Researcher: The target is a CBS domain protein from Pseudonocardiaceae.

Target sequence: MSTRSPSPVETATAHLSRRRTVGQVMRPPATIEPEAHLAAAAYMIEHLHDPALVVVDDDTREPVAMITAAEITRAVAHGRSPEDTRVSQVVTAKPVTVRADAVAEDAARLMLSHGIRHLPVVEGRRLVGMVELADLCRMSFAP

Starting nanobody, numbered sequentially like the target: QVQLVESGGGLVQPGRSLRLSCAASGYIISNYSVAWYRQAPGKQRELVASIYLLDYTDYADSVKGRFTISRDNGKNTVYLQMNSLKPEDTAVYYCNVGDSDYWGQGTQVTVSS

Predicted starting complex, target first:
């Protein structure tokens, strides 16, 4: 069977059908309120298998921080009681975010350049999802 | 490179006021929590005031009602307004951005008659 070069229309169509955006691969975000106790965050991360939680502003639903086991571990190491410490008291920086219409490979490059594994997904300022570096890397190896 | 400069310290009499500034270059300070610490000679560095990502504030009991932390995002600066100063407020004051390991030289505050 001979192979021929695809036409410009076939190439454009194949390109569009193979393009993957962050929105196509993202998961629903796990969220937590800034006033929640650190113990609640630890419970969600450990028992609900949520490796990272997005802290959201109650009014705008905008992502204002991320909290992971690393933040909780640091707080405990510095003498904070998880039952008496709130999420807002341990998170220190607004997260890097990505648009849902961004190319998934570009999101992976962004995570690598910042040394991060999780990226909140936004439309405008509103949180709509989350992507993990591992999920994006698994896509690169899929048949 | 990120740079952080504390300023506004000085020698004042008890009961007077000072305003400290924490000015940042190389990043947007409003994207971070900021805290003021102080260290008197022979003592450990202690937290004085914090402003968090949603502008919640928190203060050490020893300064509540006298000190106010605030932001000016237009100037990329965080302030510590220190009113009704007491001799025990004498220390070098440092700002810390994002709970980082970076510490500047600080600014000396001396309250003495």
């Amino acid at each position: 069977m001979s192979t021929r070069s695809p036409s410009p229309v076939e190439t454009a169509t194949a390109h569009l059908s193979r393009r993957r955006t962050v929105g196509q691969v993202m998961r629903p975000p796990a969220t937590i309120e800034p006033e929640a106790h650190l113990a609640a965050a630890a419970y969600m991360i450990e028992h609900l298998h949520d490796p990272a939680l997005v802290v959201v502003d109650d009014d705008t639903r905008e992502p204002v921080a991320m909290i992971t086991a690393a933040e909780i571990t640091r707080a405990v190491a510095h003498g904070r009681s998880p039952e008496d410490t709130r999420v807002s008291q341990v998170v220190t920086a607004k997260p890097v975010t990505v648009r849902a219409d961004a190319v998934a490979e570009d999101a992976a490059r962004l995570m690598l350049s910042h040394g991060i594994r999780h990226l909140p997904v936004v439309e405008g300022r509103r949180l709509v999802g989350m992507v993990e570096l591992a999920d994006l890397c698994r896509m690169s190896f899929a048949p | 490179q990120v740079q952080l400069v504390e300023s506004g310290g000085g020698l004042v009499q008890p009961g007077r006021s000072l305003r400290l500034s924490c000015a940042a270059s190389g990043y947007i300070i409003s994207n971070y929590s900021v805290a003021w610490y102080r260290q008197a000679p022979g003592k450990q560095r202690e937290l004085v005031a914090s402003i968090y990502l949603l502008d919640y504030t928190d203060y050490a009991d020893s300064v509540k009602g006298r000190f106010t932390i605030s932001r000016d995002n237009g100037k990329n600066t965080v302030y510590l307004q220190m009113n009704s100063l007491k001799p025990e407020d004498t220390a070098v004051y440092y700002c810390n951005v994002g709970d980082s390991d970076y510490w500047g030289q600080g600014t000396q505050v001396t309250v003495s008659s």

Modeller: All structures and binding effects here are inferred by computation rather than observed.

Researcher: Suppose the binder has tyrosine 32 to glutamine, serine 33 to histidine, tyrosine 52 to glutamine and leucine 54 to tyrosine. Is it a poorer binder?

Modeller: Yes, it is predicted to be poorer. The original CDR1 residues touch target Thr92 and Ala93, while the CDR2 pair meets Ser88, Gln89, Pro34 and Val64. The variant cannot be placed reliably, and no single replacement can be blamed.

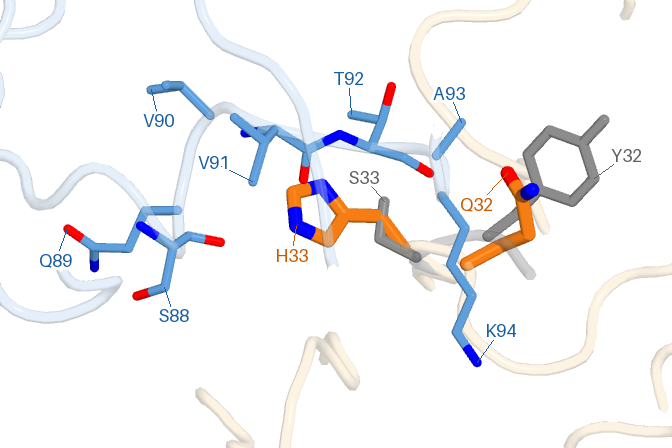
Serine 33 to histidine and tyrosine 32 to glutamine, overlaid on the earlier pose near target Thr92 and Ala93, with old side chains gray, new ones orange and target residues blue. Each close-up shows one of several predicted models, with close polar atoms joined by dashes; the text counts only contacts that most of the models share.

Researcher: Would tyrosine 52 to leucine alone be preferred over the starting design?

Modeller: No, the starting design is predicted to bind better. Its ring rests against target Ser88 and Gln89, which leucine may cover less well, though the variant's pose is uncertain.

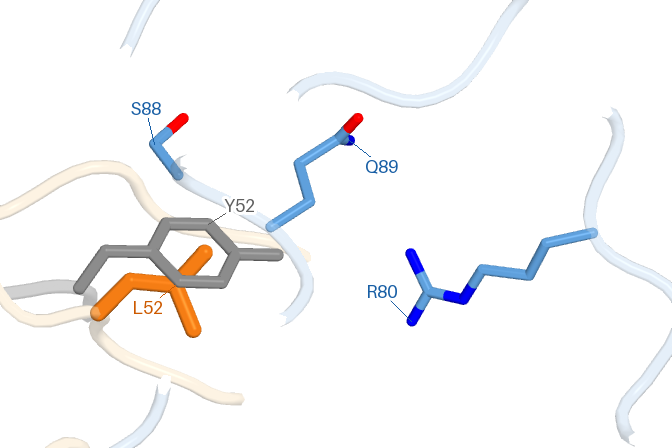
Tyrosine 52 to leucine near target Ser88 and Gln89.

Researcher: Does serine 33 to proline alone strengthen the binder's hold?

Modeller: No, predicted binding weakens. Ser33 makes a backbone hydrogen bond with target Thr92. Proline has no amide hydrogen and might disrupt that pairing, but there is no dependable pose to check.

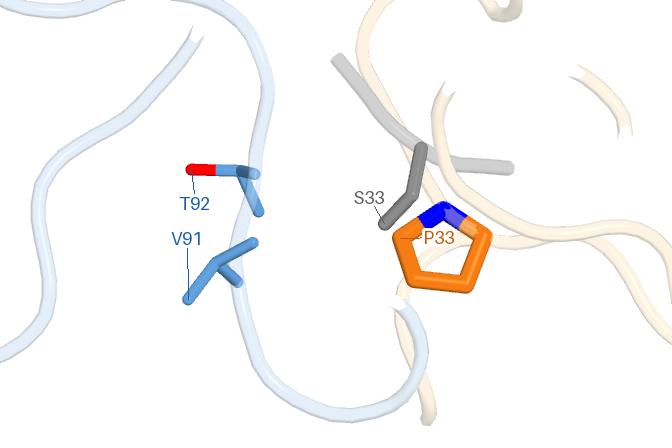
Serine 33 to proline near target Val91 and Thr92.

Researcher: True or false: with leucine 53 to glutamate, the nanobody no longer binds as well.

Modeller: True, it is expected to bind less well. Leu53 in CDR2 lies against target Val91, Thr92 and Ala93. A charge probably suits this largely nonpolar patch poorly, though the new placement is unresolved.

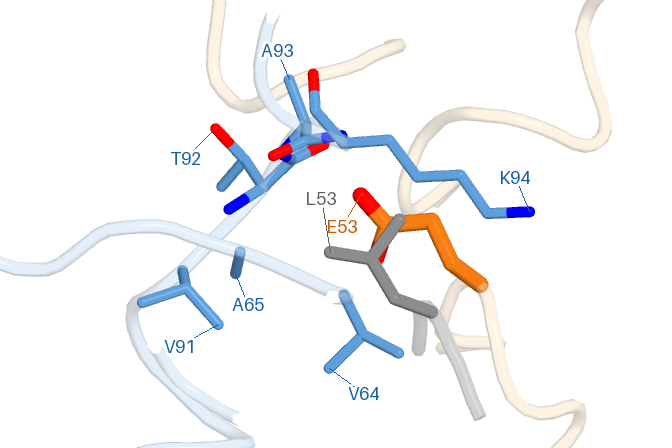
Leucine 53 to glutamate, overlaid on the earlier pose near target Val91, Thr92 and Ala93.

Researcher: Suppose we combine serine 33 to proline, tyrosine 52 to aspartate, tyrosine 56 to lysine and aspartate 99 to serine. Does binding suffer?

Modeller: No, predicted binding improves, and this becomes the current lead. The binder shifts, with Asn31 pairing its backbone with target Ala93 instead of Lys94. Asp52 keeps tyrosine's contacts, adding a salt bridge to target Arg86 and a hydrogen bond to Ser88.

Pro33 moves from target Thr92 to Gln89, Val90 and Val91, while Ser99 in CDR3 meets Val90. Lys56 gives up tyrosine's hydrogen bond to target Glu35. Proline alone was unfavorable, so context seems to matter, but the credit cannot be divided here.

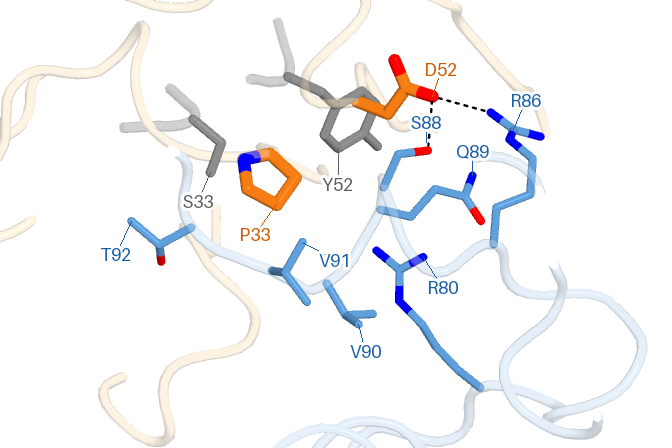
Serine 33 to proline and tyrosine 52 to aspartate near target Arg86, Ser88, Gln89 and Val90.

Researcher: Would proline 33 to alanine be preferred over the current lead?

Modeller: Yes, it is predicted to bind better and is carried forward. Alanine keeps only proline's contact with target Gln89, while binder Asn31 gains contact with target Lys94, and Leu54 with Glu35. A smaller, less constrained residue may let the loops settle.

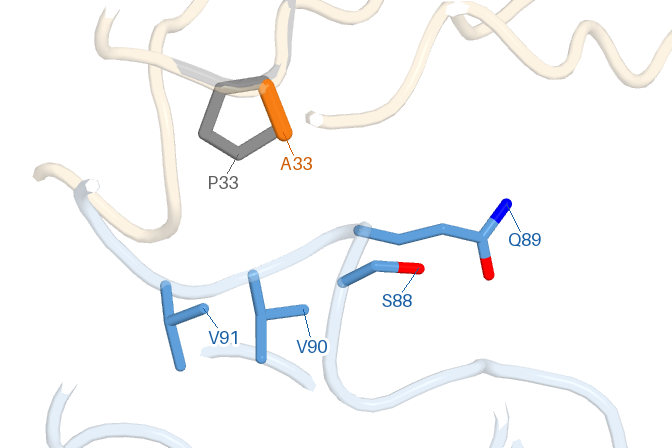
Proline 33 to alanine near target Gln89, Val90 and Val91.

Researcher: Does asparagine 31 to aspartate strengthen the hold?

Modeller: Yes, modelled binding strengthens, making this the current lead. The backbone bond with target Ala93 stays, and the similarly sized but charged side chain adds a salt bridge to Lys94. That plausibly outweighs binder Ser99 losing a backbone bond to target Arg74.

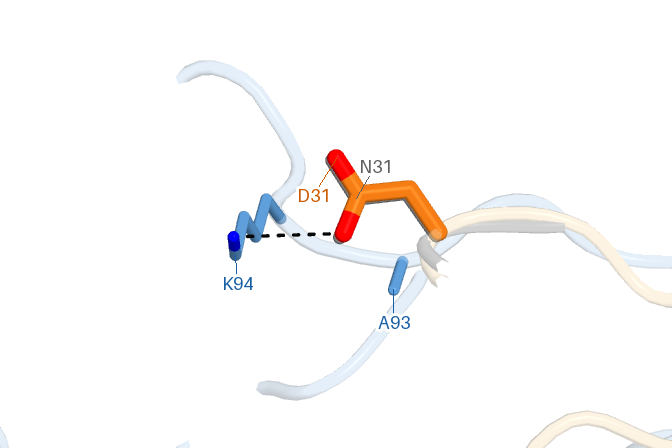
Asparagine 31 to aspartate near target Ala93 and Lys94.

Researcher: True or false: aspartate 31 to glutamate, aspartate 58 to glutamate, glycine 98 to alanine and serine 99 to threonine together reduce binding.

Modeller: True, predicted binding falls sharply. Both acids keep their salt bridges, to target Lys94 and Arg86, and Thr99 still bonds to Thr92. Ala98 trades glycine's backbone bond to target Arg74 for contact with Val90, and binder Leu54 leaves target Glu35. These modest changes don't clearly explain so large a drop.

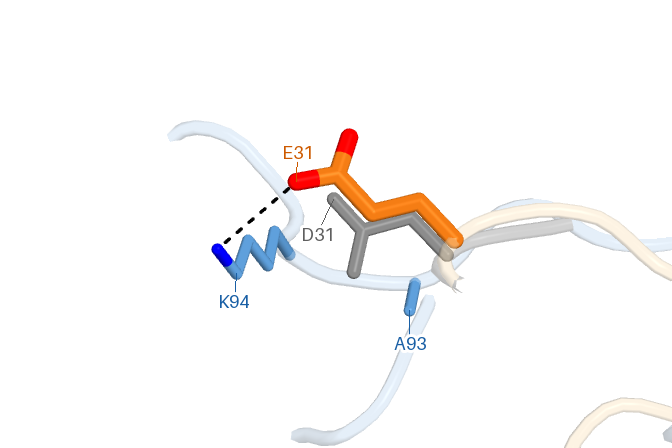
Aspartate 31 to glutamate near target Ala93 and Lys94.

Researcher: Suppose the replacement is aspartate 58 to serine. Is the binder poorer?

Modeller: Yes, poorer in the prediction. Serine preserves this CDR2 position's hydrogen bond to target Gln89 but loses the salt bridge to Arg86, suggesting that the charge matters.

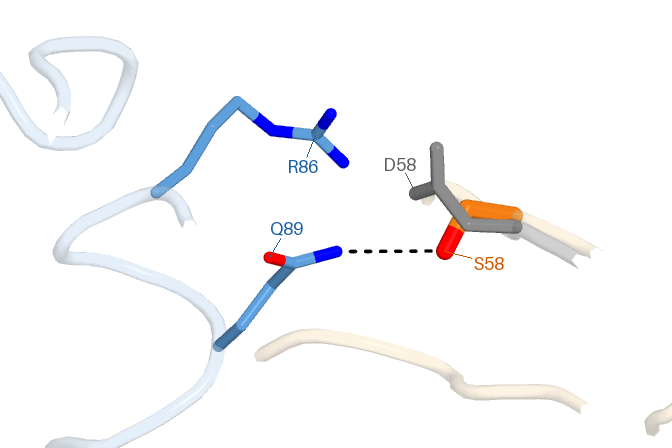
Aspartate 58 to serine near target Arg86 and Gln89.

Researcher: Would lysine 56 to isoleucine be preferred?

Modeller: No, the current lead is predicted to bind far better. Lys56 lies against target Arg86 despite their like charges, whereas isoleucine only grazes it. Binder Asp58 and Ser99 also lose hydrogen bonds to target Gln89 and Thr92, though Ser99 gains Arg74. Lysine's long chain may support this arrangement.

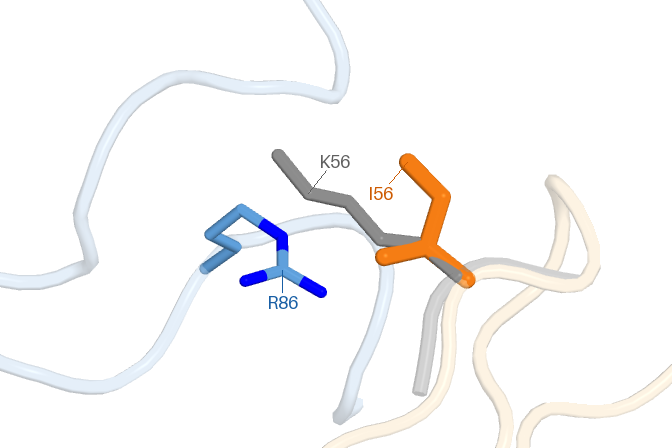
Lysine 56 to isoleucine near target Arg86.

Researcher: Do aspartate 31 to tyrosine, tyrosine 32 to histidine, leucine 54 to histidine and lysine 56 to tryptophan strengthen the hold?

Modeller: No, computed binding is much weaker. His32 adds a hydrogen bond to target Thr92, but Tyr31 cannot form the Lys94 salt bridge. His54 only brushes target Pro34, Trp56 finds no lasting partner, and binder Asp58 loses target Arg86 and Gln89. Losing those bridges may contribute, though no replacement is isolated.

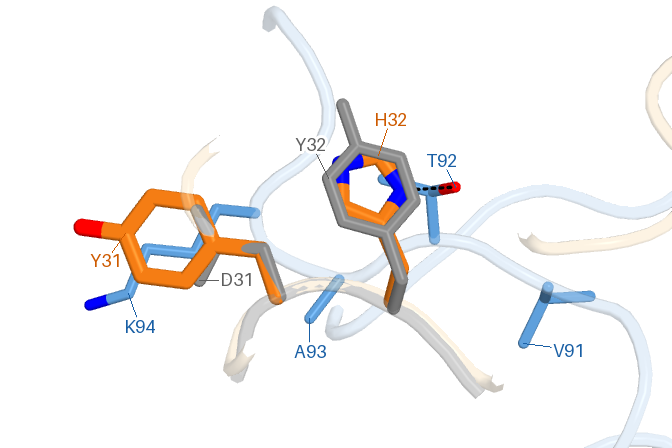
Aspartate 31 to tyrosine and tyrosine 32 to histidine near target Thr92, Ala93 and Lys94.

Researcher: True or false: with leucine 53 to methionine, binding falls below the current lead's.

Modeller: True, far below in the prediction. Methionine keeps the backbone bond with target Ser88 and contact with Val91, but reaches Val64 instead of Ala93. Binder Ser99 swaps target Thr92 for Glu71 and Arg74. Leucine's shape may fit better, although the contacts hardly account for the size of the loss.

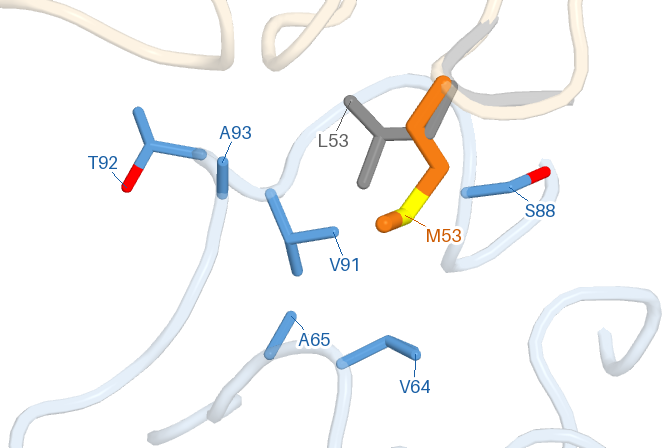
Leucine 53 to methionine near target Val64, Ser88, Val91 and Ala93.

Researcher: Suppose leucine 54 to glutamate is present. Is the binder poorer?

Modeller: Yes, it is predicted to be much poorer. Leu54 rests against target Pro34 and Glu35, where another acid could be repelled. That remains an inference, since the variant has no trustworthy pose.

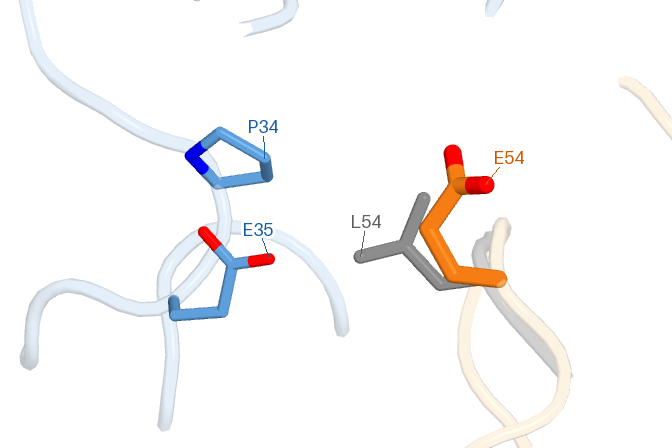
Leucine 54 to glutamate, overlaid on the earlier pose near target Pro34 and Glu35.

Researcher: Would glycine 98 to arginine be preferred?

Modeller: No, the predictions strongly favor the current lead. Glycine's backbone bond to target Arg74 disappears, and arginine bonds to the backbone of Gln89 while approaching the positive Arg80. The binder shifts, with Asp31 pairing its backbone with target Lys94 instead of Ala93. Bulk and charge may both be unwelcome here.

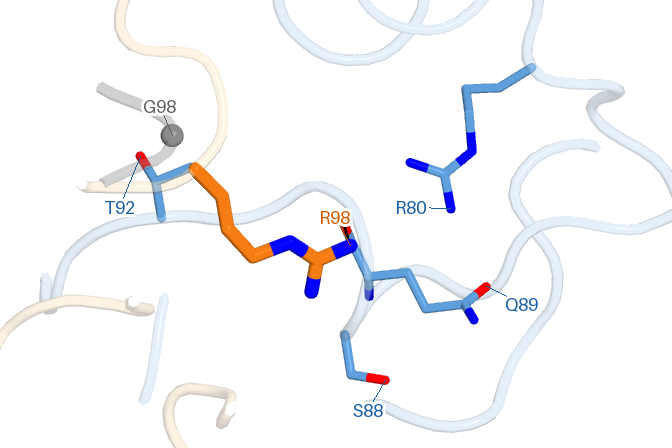
Glycine 98 to arginine near target Arg80 and Gln89, with the old binder overlaid on the new pose.

Researcher: Do leucine 53 to isoleucine, leucine 54 to isoleucine, asparagine 96 to tryptophan and serine 99 to methionine tighten binding?

Modeller: No, expected binding weakens greatly. The leucines' nonpolar contacts are at stake, methionine cannot reproduce serine's hydroxyl bond to target Thr92, and a large ring replaces Asn96, which scarcely reaches target His78. With the pose uncertain, the cause stays open.

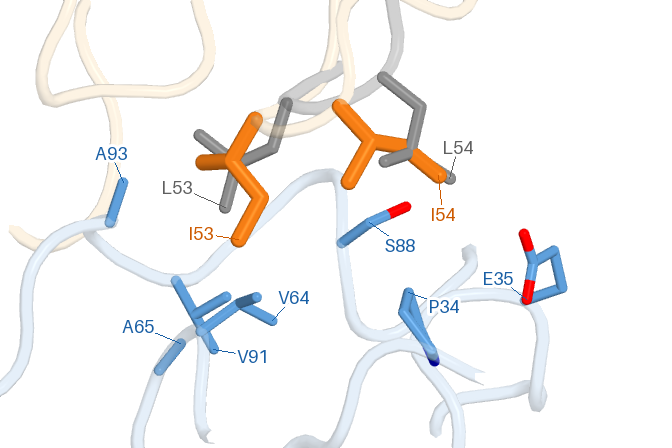
Leucine 53 to isoleucine and leucine 54 to isoleucine near target Pro34, Glu35, Val91 and Ala93.

Researcher: True or false: with aspartate 52 to tyrosine, the binder falls behind the current lead.

Modeller: True, it is predicted to bind far less well. Tyrosine still touches target Ser88 and Gln89 but loses the Arg86 salt bridge and Ser88 hydrogen bond. CDR1 returns to its starting backbone pairing with target Thr92 and Lys94, suggesting that Asp52 helps anchor the shifted pose.

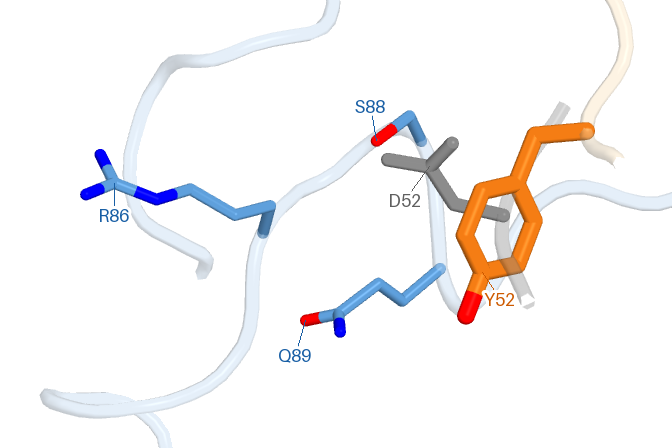
Aspartate 52 to tyrosine near target Arg86, Ser88 and Gln89.

Researcher: Suppose we take leucine 54 to threonine. Does binding suffer?

Modeller: Yes, modelled binding is weaker. Threonine keeps no consistent target contact, probably being too short to reach Pro34 and Glu35 as leucine does.

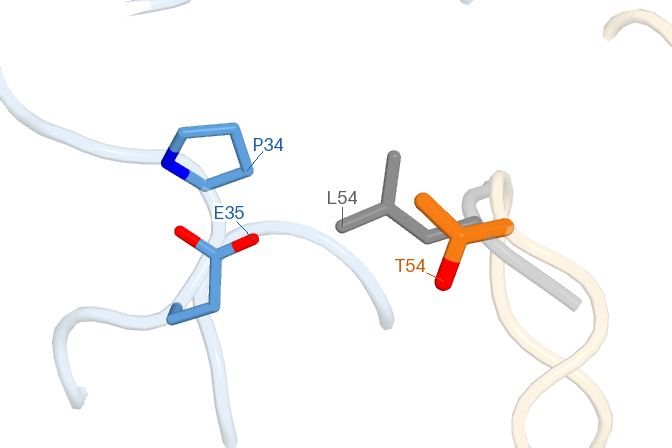
Leucine 54 to threonine near target Pro34 and Glu35.

Researcher: Would leucine 53 to valine be preferred?

Modeller: No, the current lead is expected to bind better. Valine keeps leucine's contacts and also touches target Thr92, but binder Leu54 loses target Glu35, and Lys56 no longer rests on Arg86. The shorter side chain may pull CDR2 out of position.

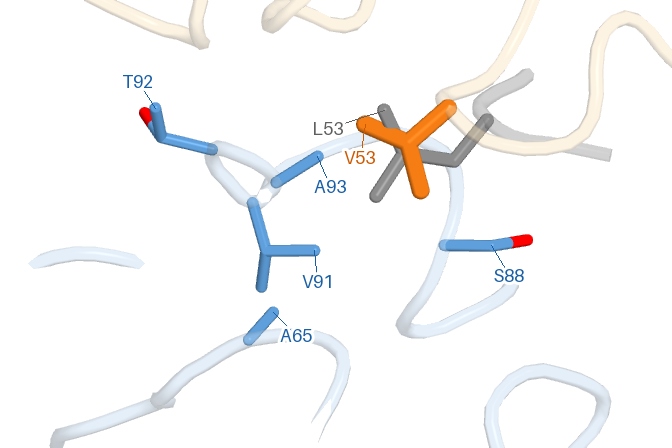
Leucine 53 to valine near target Ser88, Val91, Thr92 and Ala93.

Researcher: Which design is best overall?

Modeller: The current lead, which differs from the start by Asp31, Ala33, Asp52, Lys56 and Ser99. It is predicted to bind far better, with a confidently modelled interface.

Final sequence: QVQLVESGGGLVQPGRSLRLSCAASGYIISDYAVAWYRQAPGKQRELVASIDLLDKTDYADSVKGRFTISRDNGKNTVYLQMNSLKPEDTAVYYCNVGSSDYWGQGTQVTVSS

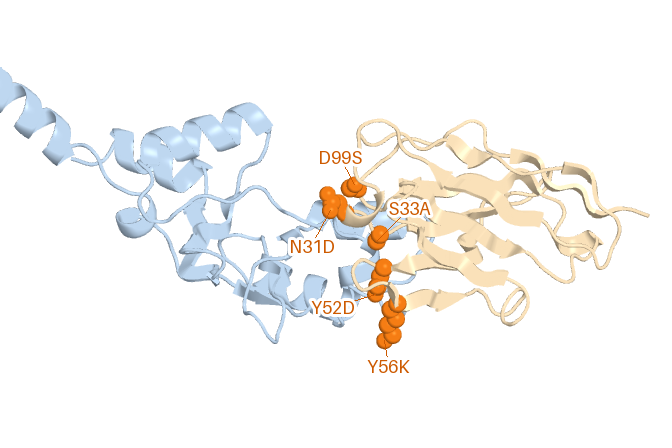
The whole final complex, with the target pale blue, the binder pale orange and side chains that differ from the start as orange spheres.

Researcher: What does this target want from a binder?

Modeller: The predictions favor acids facing its basic residues: binder Asp52 and Asp58 at target Arg86, and Asp31 at Lys94. They favor leucine at binder position 53 against target Val91 and Ala93, and at 54 against Pro34 and Glu35. Small residues suit binder positions 33 and 98, and lysine beats isoleucine at 56 despite the nearby positive charge.

Binder Ser99 bonds to target Thr92. Binder Asp101 pairs with target Arg74, while framework Tyr37 and Leu47 meet Arg80 and Trp103 meets His78, though these last four binder positions are untested.

The predictions disfavor acids at binder positions 53 and 54, removing the charge at 52 or 58, and arginine at 98. Even methionine or valine at 53 lowers predicted binding, so shape seems to matter as well as hydrophobicity.